# Sequence changes in a nanobody against a Rho termination factor N-terminal domain-containing protein

The target was the Rho termination factor N-terminal domain-containing protein from a marine sediment metagenome.

Target sequence: MELKATNREILDLGEGIGEFLEIEDLDVFFSWRLSSIAVVAEPKLKAFNETKRKLDAGYSEDNKDSKGKVVGQKVPPDKVNEWLEKTEVLLEAGVTFDNIGSIKLSELRKMSEEEGIPLSGKIIHLIRVVVVEDVDPVGGKEKKKPEEEKSRSARRTKAKEEKEE

Starting nanobody, numbered sequentially along the chain: QVQLAETGGGLVQPGGARTLSCAASESLLWFILAGWYRQAPGKPRELVAEITQFGFKDYGDSLKGRFTISRDNAANTVNLQMNNLAPEDTALYYCNADNLYSPGGLQYWGQGTQVTVSS

The predicted pose of the binder on its target:
Amino acid sequence: MELKATNREILDLGEGIGEFLEIEDLDVFFSWRLSSIAVVAEPKLKAFNETKRKLDAGYSEDNKDSKGKVVGQKVPPDKVNEWLEKTEVLLEAGVTFDNIGSIKLSELRKMSEEEGIPLSGKIIHLIRVVVVEDVDPVGGKEKKKPEEEKSRSARRTKAKEEKEE
Amino acid sequence: QVQLAETGGGLVQPGGARTLSCAASESLLWFILAGWYRQAPGKPRELVAEITQFGFKDYGDSLKGRFTISRDNAANTVNLQMNNLAPEDTALYYCNADNLYSPGGLQYWGQGTQVTVSS
Repeated sequence: MELKATNREILDLGEGIGEFLEIEDLDVFFSWRLSSIAVVAEPKLKAFNETKRKLDAGYSEDNKDSKGKVVGQKVPPDKVNEWLEKTEVLLEAGVTFDNIGSIKLSELRKMSEEEGIPLSGKIIHLIRVVVVEDVDPVGGKEKKKPEEEKSRSARRTKAKEEKEE
Repeated sequence: QVQLAETGGGLVQPGGARTLSCAASESLLWFILAGWYRQAPGKPRELVAEITQFGFKDYGDSLKGRFTISRDNAANTVNLQMNNLAPEDTALYYCNADNLYSPGGLQYWGQGTQVTVSS
């Protein structure tokens, strides 16, 4: 599907897919679809991480312990508000995908209710940007006309899995 | 503020295996990158492996295939599996993490754990 999202939503997606793929006994073809979504999202997530590193470098100073040893980096107190503002701008910036896979809400419900997969509300929220509602909210029935279903409800879902541990 | 504690170092025979673990005092989900560096005597510190909060992994050029990084969000650890160890892998191994949101700590380092591969 075509997708417009924020960096925040894509970060959530990456985290959610990572947690989802840690679930034991997940169906191998579904795992492949998740990994395929992650592969499509990866260049955008990597670009965000690189940009955030550069942003942080512009605001960082050495964080030293009581012995003067550098133990990390921090933002000076007088720059914190500016750093937070620029971080928020970066998180809310738009990201566009021409073709990314999606996950049907009915699939997630089946996994939880019928297959005993321990899906948390957190995982579902994190991946929300690729979740598609495929049921009528009232009565739980799919709204269906032959022509409408063929032309409007058909979605290309492409899953190509590349798993990393 | 955030503390990184490395474990799993020690003496290993050539061809042996070892797992290093880095435990964080706060959730590693707040870190955009976490990973392992090493420094052998007389050499600069070098990247061994890193993993993003999204699970994407990078390795030092000579280490891919022998070393595997992983992230355990439930245990709040970043782990390094090292296989087929050689004397050249002898070094002080450091955990490192980059923060997304905390201005008081953009980047953190552990104290290091020594891995020594005997000849």

All structures and binding effects described here were computed, and none was measured.

## CDR2 and CDR3 against the helices and strands

The first mutant carried F56W + S102M, and its modelled interface deteriorated relative to the starting design. F56, in CDR2, had packed against the target's A38 and E42, while S102, in CDR3, had only grazed W83. Neither new side chain could be placed reliably. Both replacements were larger than the originals, so crowding is a possible reason, but the pair was not separated. The starting design remained the parent.

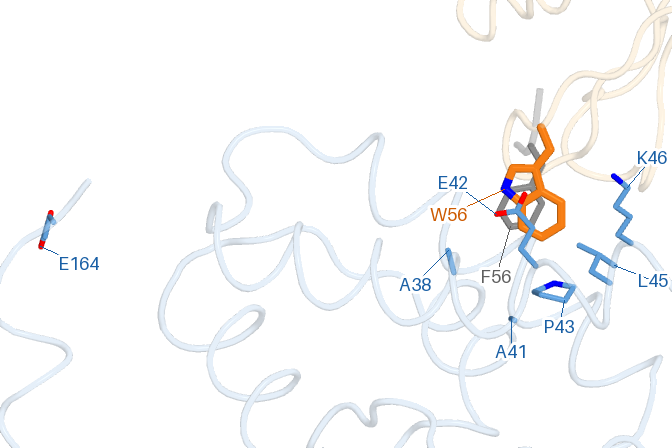
Close-up of F56W near target residues A38, A41, E42 and L45, with the old side chain in gray, the new one in orange and the target's residues in blue. Only one of the repeated predictions is pictured each time, with dashes for its possible hydrogen bonds; the text goes by what most predictions agree on, which may be fewer bonds.

T52N + G104T + L106P came next, and predicted affinity was higher. N52, in CDR2, now packed on the target's L45, where T52 had come only near N49. In CDR3, T104 gained a hydrogen bond from its backbone to N63. P106 kept its packing on D56, Q73 and V75 but lost the backbone pairing with Q73 that L106 had made, along with contacts to S60, K74 and W83. The gains at N52 and T104 may have outweighed that loss, though the three effects could not be told apart. This mutant became the parent.

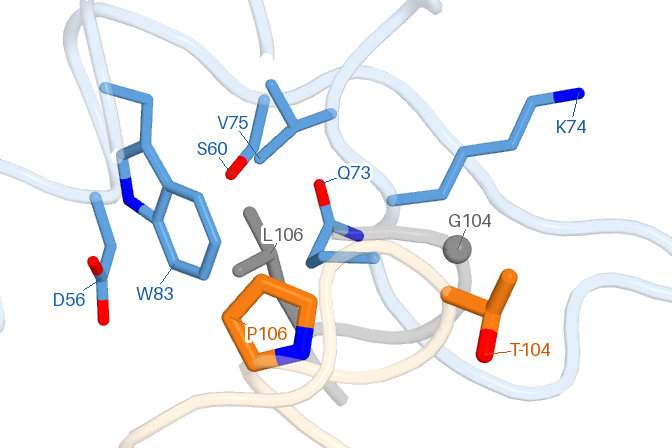
Close-up of L106P and G104T beside target residues D56, S60, Q73, K74, V75 and W83.

With F54Y + D98P + Y108L, the complex was predicted to be strongly destabilized. F54, in CDR2, had packed among the target's L13, G14, A41, E42 and L45, and D98, in CDR3, had formed a salt bridge with R53. Y108 had made only slight contact with V71 and G72. No replacement had a dependable position in the model. Proline carries no charge to offer R53, which probably contributed, but the share owed to each change is unknown. The parent was kept.

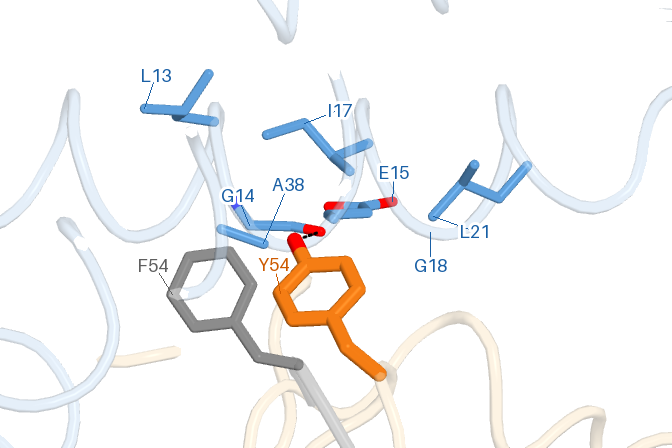
Close-up of F54Y near target residues L13, G14, E15, I17, G18, L21 and A38.

L29G + P103A + P106N also weakened the modelled interaction. In the parent, L29 of CDR1 had no steady partner on the target. P103, in CDR3, packed on V80 and W83 and shared a backbone hydrogen bond with V75, while P106 packed on D56, Q73 and V75. The new residues were not placed with any certainty. Alanine and glycine offer less surface than the residues they replaced, which may have thinned the packing. The parent did not change.

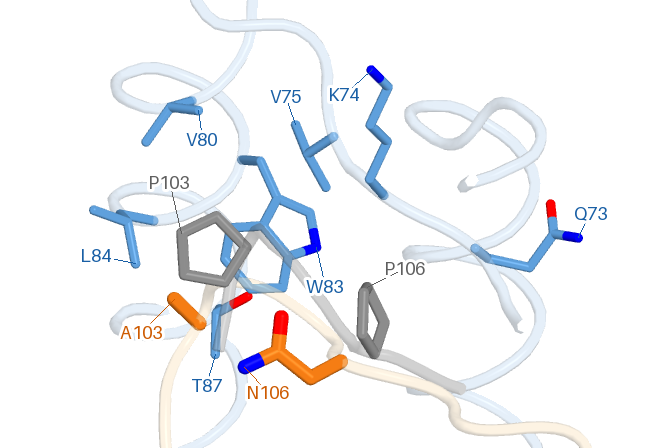
Close-up of P103A and P106N, with the mutant laid onto the parent's pose, near target residues V75, V80, W83 and L84.

## The strand-facing end of CDR3 and the center of CDR1

G105N + Q107N, both in CDR3, gave a much stronger modelled interaction. N107 kept the backbone pairing and packing with the target's Q73 that Q107 had made, and N105 came near N63, Q73 and K74. Elsewhere, L33 now packed on R53 and T104 paired through its backbone with V75, but L100 lost F48 and its backbone hydrogen bond to K52, and Y101 lost R8. Asparagine's polar side chain suits these polar neighbors, yet the contacts alone do not account for so large a gain. The mutant was carried forward as the parent.

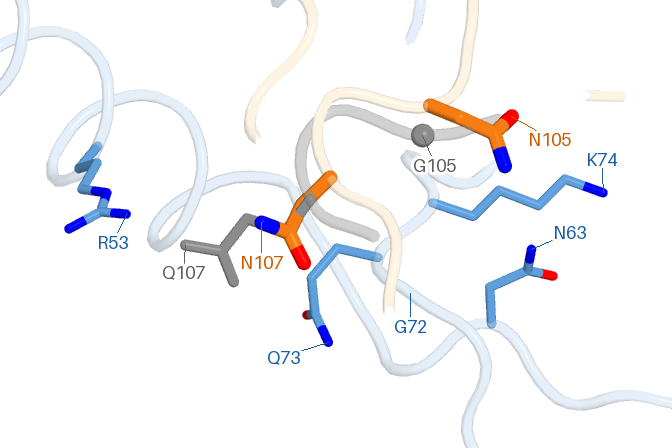
Close-up of Q107N and G105N around target residues R53, N63, G72, Q73 and K74.

When I32V + L33Y were introduced in CDR1, the modelled interface deteriorated sharply. I32 had packed on the target's L11 and L33 on R53; in the mutant, V32 and Y33 both packed on N49 instead. L100 regained F48, which did not compensate. The shift from a greasy partner to a polar one at position 32 may have cost binding, but the bulkier Y33 could equally be responsible. The mutant was set aside.

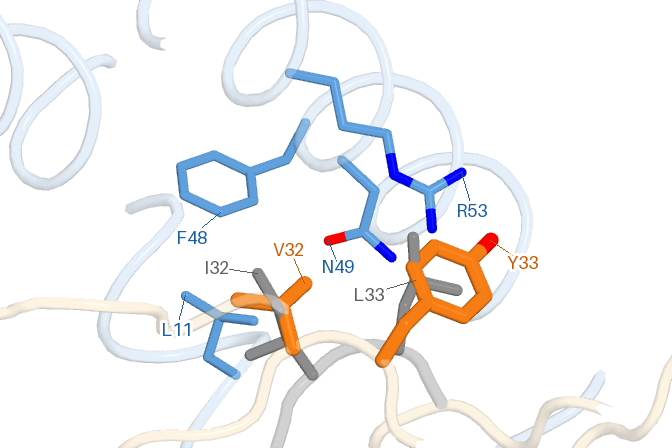
Close-up of L33Y and I32V near target residues L11, F48, N49 and R53.

L33G + F56I + D58P was likewise predicted to destabilize the complex by a wide margin. L33 had packed on R53, F56 on A38, V39 and E42, and D58, also in CDR2, had approached K46 only loosely. The model did not settle on a position for any of the three new residues. Glycine removes the side chain at 33, isoleucine gives up the aromatic ring at 56, and proline removes an acid near a lysine; any of these could have hurt. The parent stayed in place.

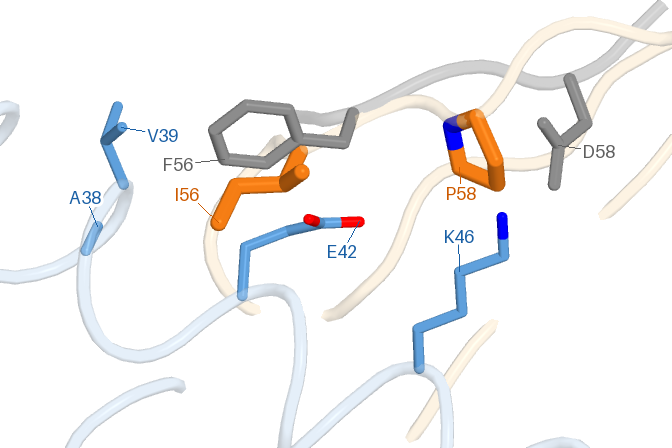
Close-up of F56I and D58P near target residues A38, V39, E42 and K46.

For S102M + N107Y, predicted affinity was far lower. N107 had paired with the target's Q73 through the backbone and packed against it, whereas S102 had little contact beyond a light touch on W83. Both substituted side chains were left without a trustworthy placement. Tyrosine is much larger than asparagine and may not have fitted beside Q73, although S102M could have contributed. The parent was retained.

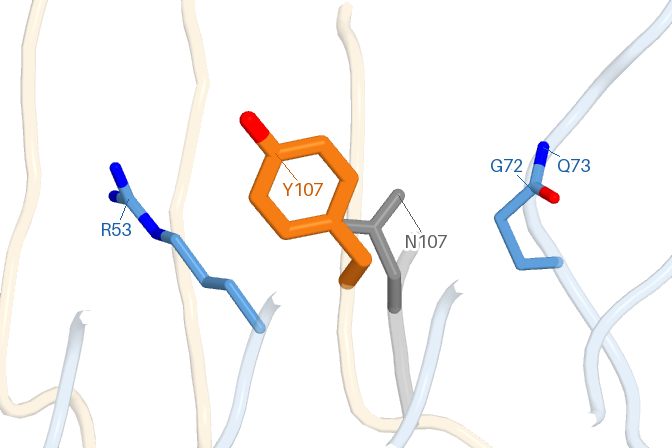
Close-up of N107Y near target residues R53, G72 and Q73.

## The surroundings of F54, R53 and the middle of CDR3

F54R + N96D + T104M markedly weakened the modelled interaction. By this stage F54 packed on seven target residues, L13, G14, I17, A38, A41, E42 and L45, and T104 shared a backbone hydrogen bond with V75. N96, in CDR3, had no steady contact. None of the replacements could be located with confidence. A charged arginine is a poor match for largely greasy surroundings, a likely but unisolated cause. The parent was unchanged.

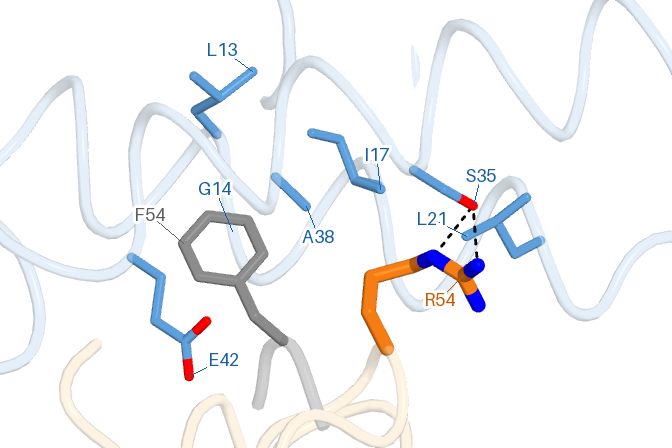
Close-up of F54R near target residues L13, G14, I17, L21, S35, A38 and E42.

The pair I32V + E50T left the complex strongly destabilized in the prediction. I32 had packed on the target's L11, and E50, in CDR2, had held a salt bridge with R53. The replacements had no clear position. Threonine has no charge with which to pair with R53, so the loss of that salt bridge is a plausible reason; the smaller V32 may also have mattered. The mutant was not adopted.

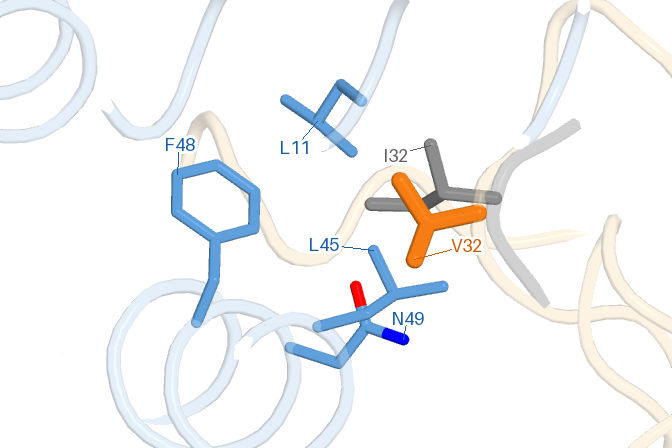
Close-up of I32V, with the mutant laid onto the parent's pose, near target residues L11, L45, F48 and N49.

Q53L + P103R raised predicted affinity. The side chain of Q53, in CDR2, had bonded to the backbone of the target's L11 and packed on G14; L53 gave up the hydrogen bond but packed on both residues. In CDR3, P103 had only light contact with V80, W83 and L84, while R103 packed on L84. F54 lost its contact with I17. Leucine's greasy side chain suits L11, which may explain part of the gain. These replacements were kept, forming a new parent.

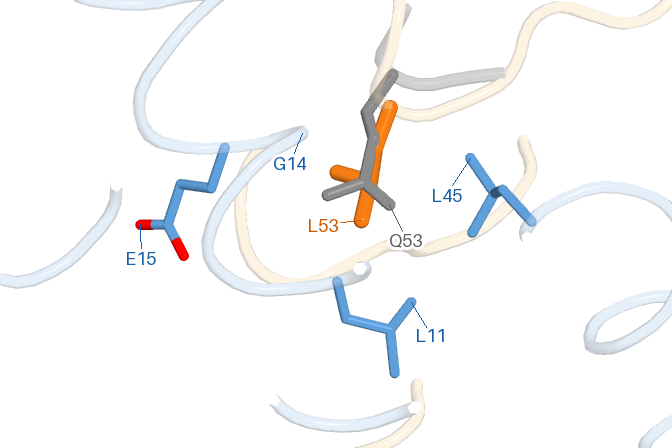
Close-up of Q53L near target residues L11, G14, E15 and L45.

F54R + D98Y + T104V produced a severe deterioration of the modelled interface. F54 had packed on I10, L13, G14, A38, A41, E42 and L45, D98 had both packed on and formed a salt bridge with R53, and T104 had paired with V75 through its backbone. The substituted residues had no firm placement. A positive charge among greasy neighbors and the loss of an acid facing R53 were both unfavorable on simple chemical grounds, but they arrived together. The parent was left as it was.

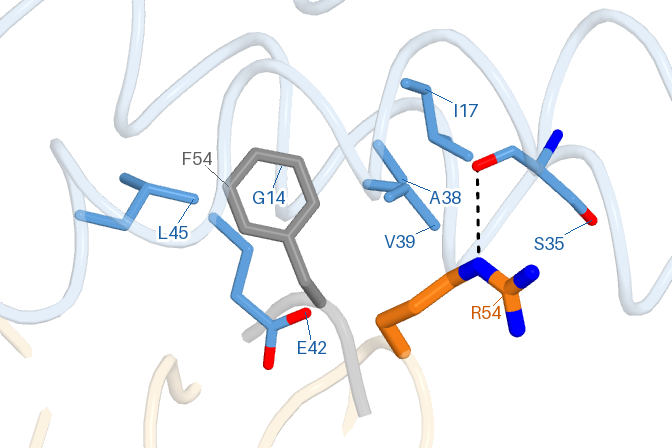
Close-up of F54R near target residues G14, I17, S35, A38, V39, E42 and L45.

In the mutant with L53E + R103I, the modelled interaction became much weaker. L53 had packed on the target's L11 and G14, and R103 on L84. Where the new side chains would sit remained unclear. Glutamate puts a charge where leucine had met L11, a probable penalty, though the change at 103 was not tested separately. The parent carried on.

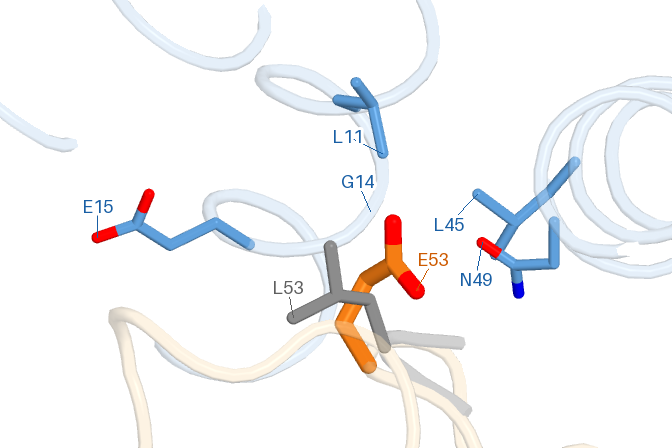
Close-up of L53E, with the mutant laid onto the parent's pose, near target residues L11, G14, E15, L45 and N49.

P106G + Y108H, both in CDR3, greatly lowered predicted affinity. P106 had packed on D56, Q73, V75 and W83, while Y108 had made only minor contact with V71 and G72. Neither replacement was positioned reliably. Glycine has no side chain to cover those four residues and makes the loop more flexible, which may be why the interface suffered, if position 108 was not the cause. The parent was retained.

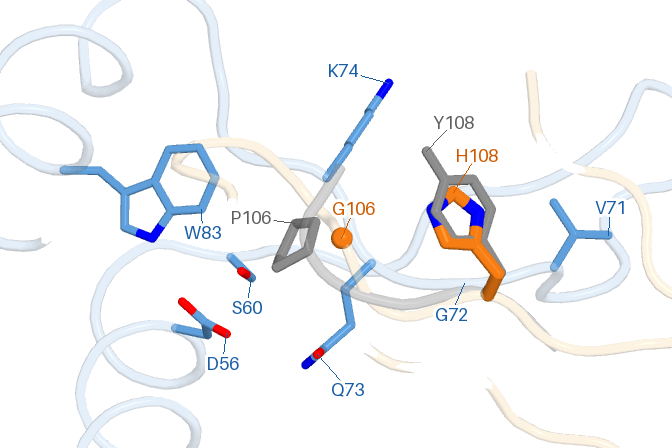
Close-up of P106G and Y108H, with the mutant laid onto the parent's pose, near target residues D56, V71, G72, Q73 and W83.

## CDR3 beside K52 and CDR1 beside N49

D98E + L100V, in CDR3, was predicted to stabilize the complex. E98 preserved both the packing and the salt bridge with the target's R53. V100 packed on F48, K52 and L91, where L100 had reached only L91. P106 gained K74 and the side chain of N107 bonded to the backbone of Q73, while L33 lost R53 and N105 lost K74. The wider contact of V100, with the acid retained at 98, may account for the improvement. This mutant became the parent.

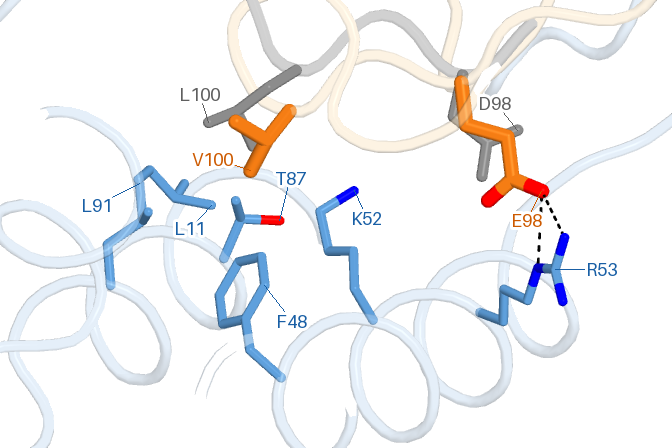
Close-up of L100V and D98E near target residues L11, F48, K52, R53, T87 and L91.

W30N + D58E + Y101R left predicted affinity essentially unchanged. E58 formed a salt bridge with the target's K46, and R101 formed salt bridges with D12 and E15, where Y101 had made only faint contact with R8, L11 and D12. N30 came near E15; W30 had lacked a steady partner. I32 gained L45 and F48, and V100 lost L91. The charges were well matched, and the contacts do not show why no benefit followed. The parent was not replaced.

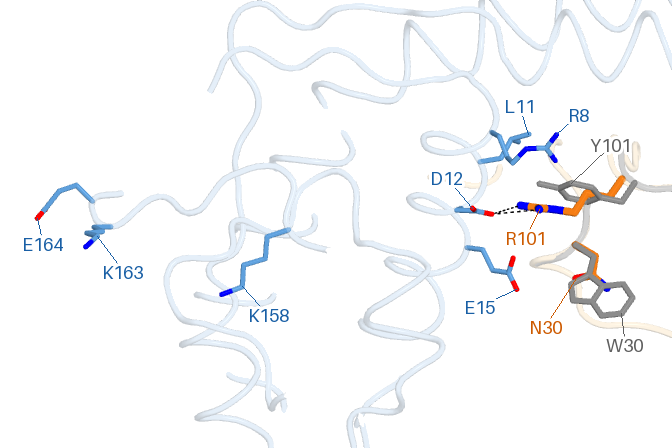
Close-up of Y101R and W30N near target residues R8, L11, D12, E15, K158, K163 and E164.

L33A + D58E was also neutral in the prediction. L33 had packed on the target's N49, whereas the smaller A33 came only lightly against R53. E58 again formed a salt bridge with K46, W30 gained a hydrogen bond to E15, and Y101 packed on L11 and L91. These gains may have offset the lost packing at 33, but the balance could not be resolved. The parent stood.

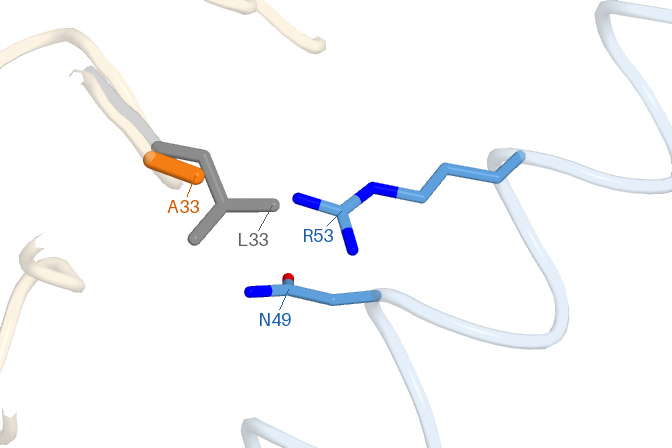
Close-up of L33A near target residues N49 and R53.

L33A + K57T + N99T strengthened the modelled interaction. A33 made only slight contact with the target's N49 and R53, T57 in CDR2 had no steady contact, just like K57, and T99 in CDR3 stayed loosely near K52, as N99 had. I32 gained a backbone hydrogen bond to N49, while V100 lost L91. These modest shifts do not clearly explain the gain, and none of the three changes can be credited alone. The mutant replaced the parent.

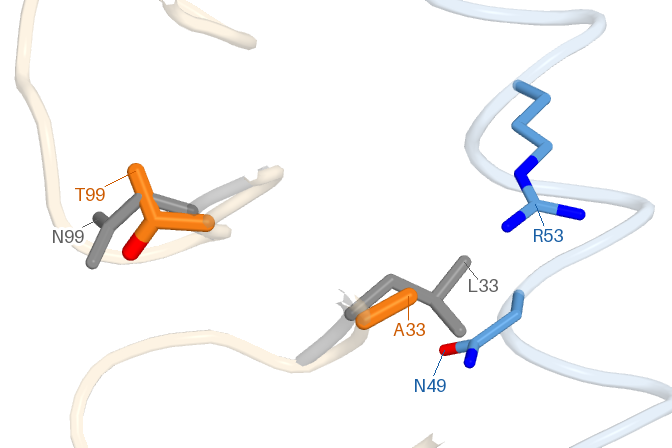
Close-up of L33A and N99T near target residues N49 and R53.

## What the target favored in a binder

The overall best design was the mutant completed by L33A + K57T + N99T, with a predicted affinity far higher than that of the starting nanobody.

Final sequence: QVQLAETGGGLVQPGGARTLSCAASESLLWFIAAGWYRQAPGKPRELVAEINLFGFTDYGDSLKGRFTISRDNAANTVNLQMNNLAPEDTALYYCNAETVYSRTNPNYWGQGTQVTVSS

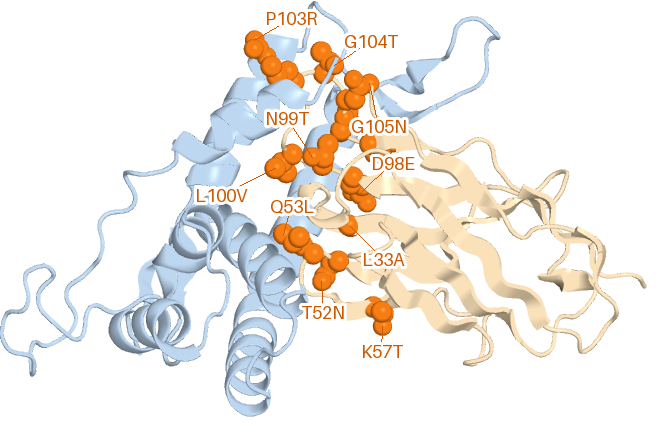
The whole final complex, with the target in pale blue, the binder in pale orange and the side chains that differ from the start shown as orange spheres.

The predictions favored a greasy CDR2 surface against the target's helices. F54 met I10, L13, A38, A41 and L45, and every mutant that replaced it, with tyrosine or arginine, fared far worse. F56 was best left as phenylalanine, since tryptophan and isoleucine both came with losses. Leucine suited position 53 beside L11, and glutamate there accompanied a large loss. All of these changes had companions, so the evidence is consistent rather than conclusive.

Around the target's R53, the predictions favored acids at positions 50 and 98. Aspartate and glutamate both served at 98, while proline and tyrosine appeared only in much weaker mutants, as did threonine at 50. Added charge was not a benefit in itself: new salt bridges to K46, D12 and E15 brought no predicted gain.

Along the target's strand residues, CDR3 favored a compact, polar run with proline at its center. T104, N105, P106 and N107 belonged to the best design, whereas methionine or valine at 104, asparagine or glycine at 106 and tyrosine at 107 all occurred in losing combinations. At 103, arginine accompanied a gain, and alanine and isoleucine accompanied losses. Valine at 100 suited the area around F48 and K52.

In CDR1, isoleucine at 32 was the safer choice, as both mutants with valine were much weaker. Alanine at 33 was tolerated or better, while tyrosine and glycine came with large losses. A binder for this target should therefore, on these predictions, keep its greasy CDR2 contacts, its acids facing R53 and its compact CDR3, and avoid charge at 53 and 54 and bulk at 107.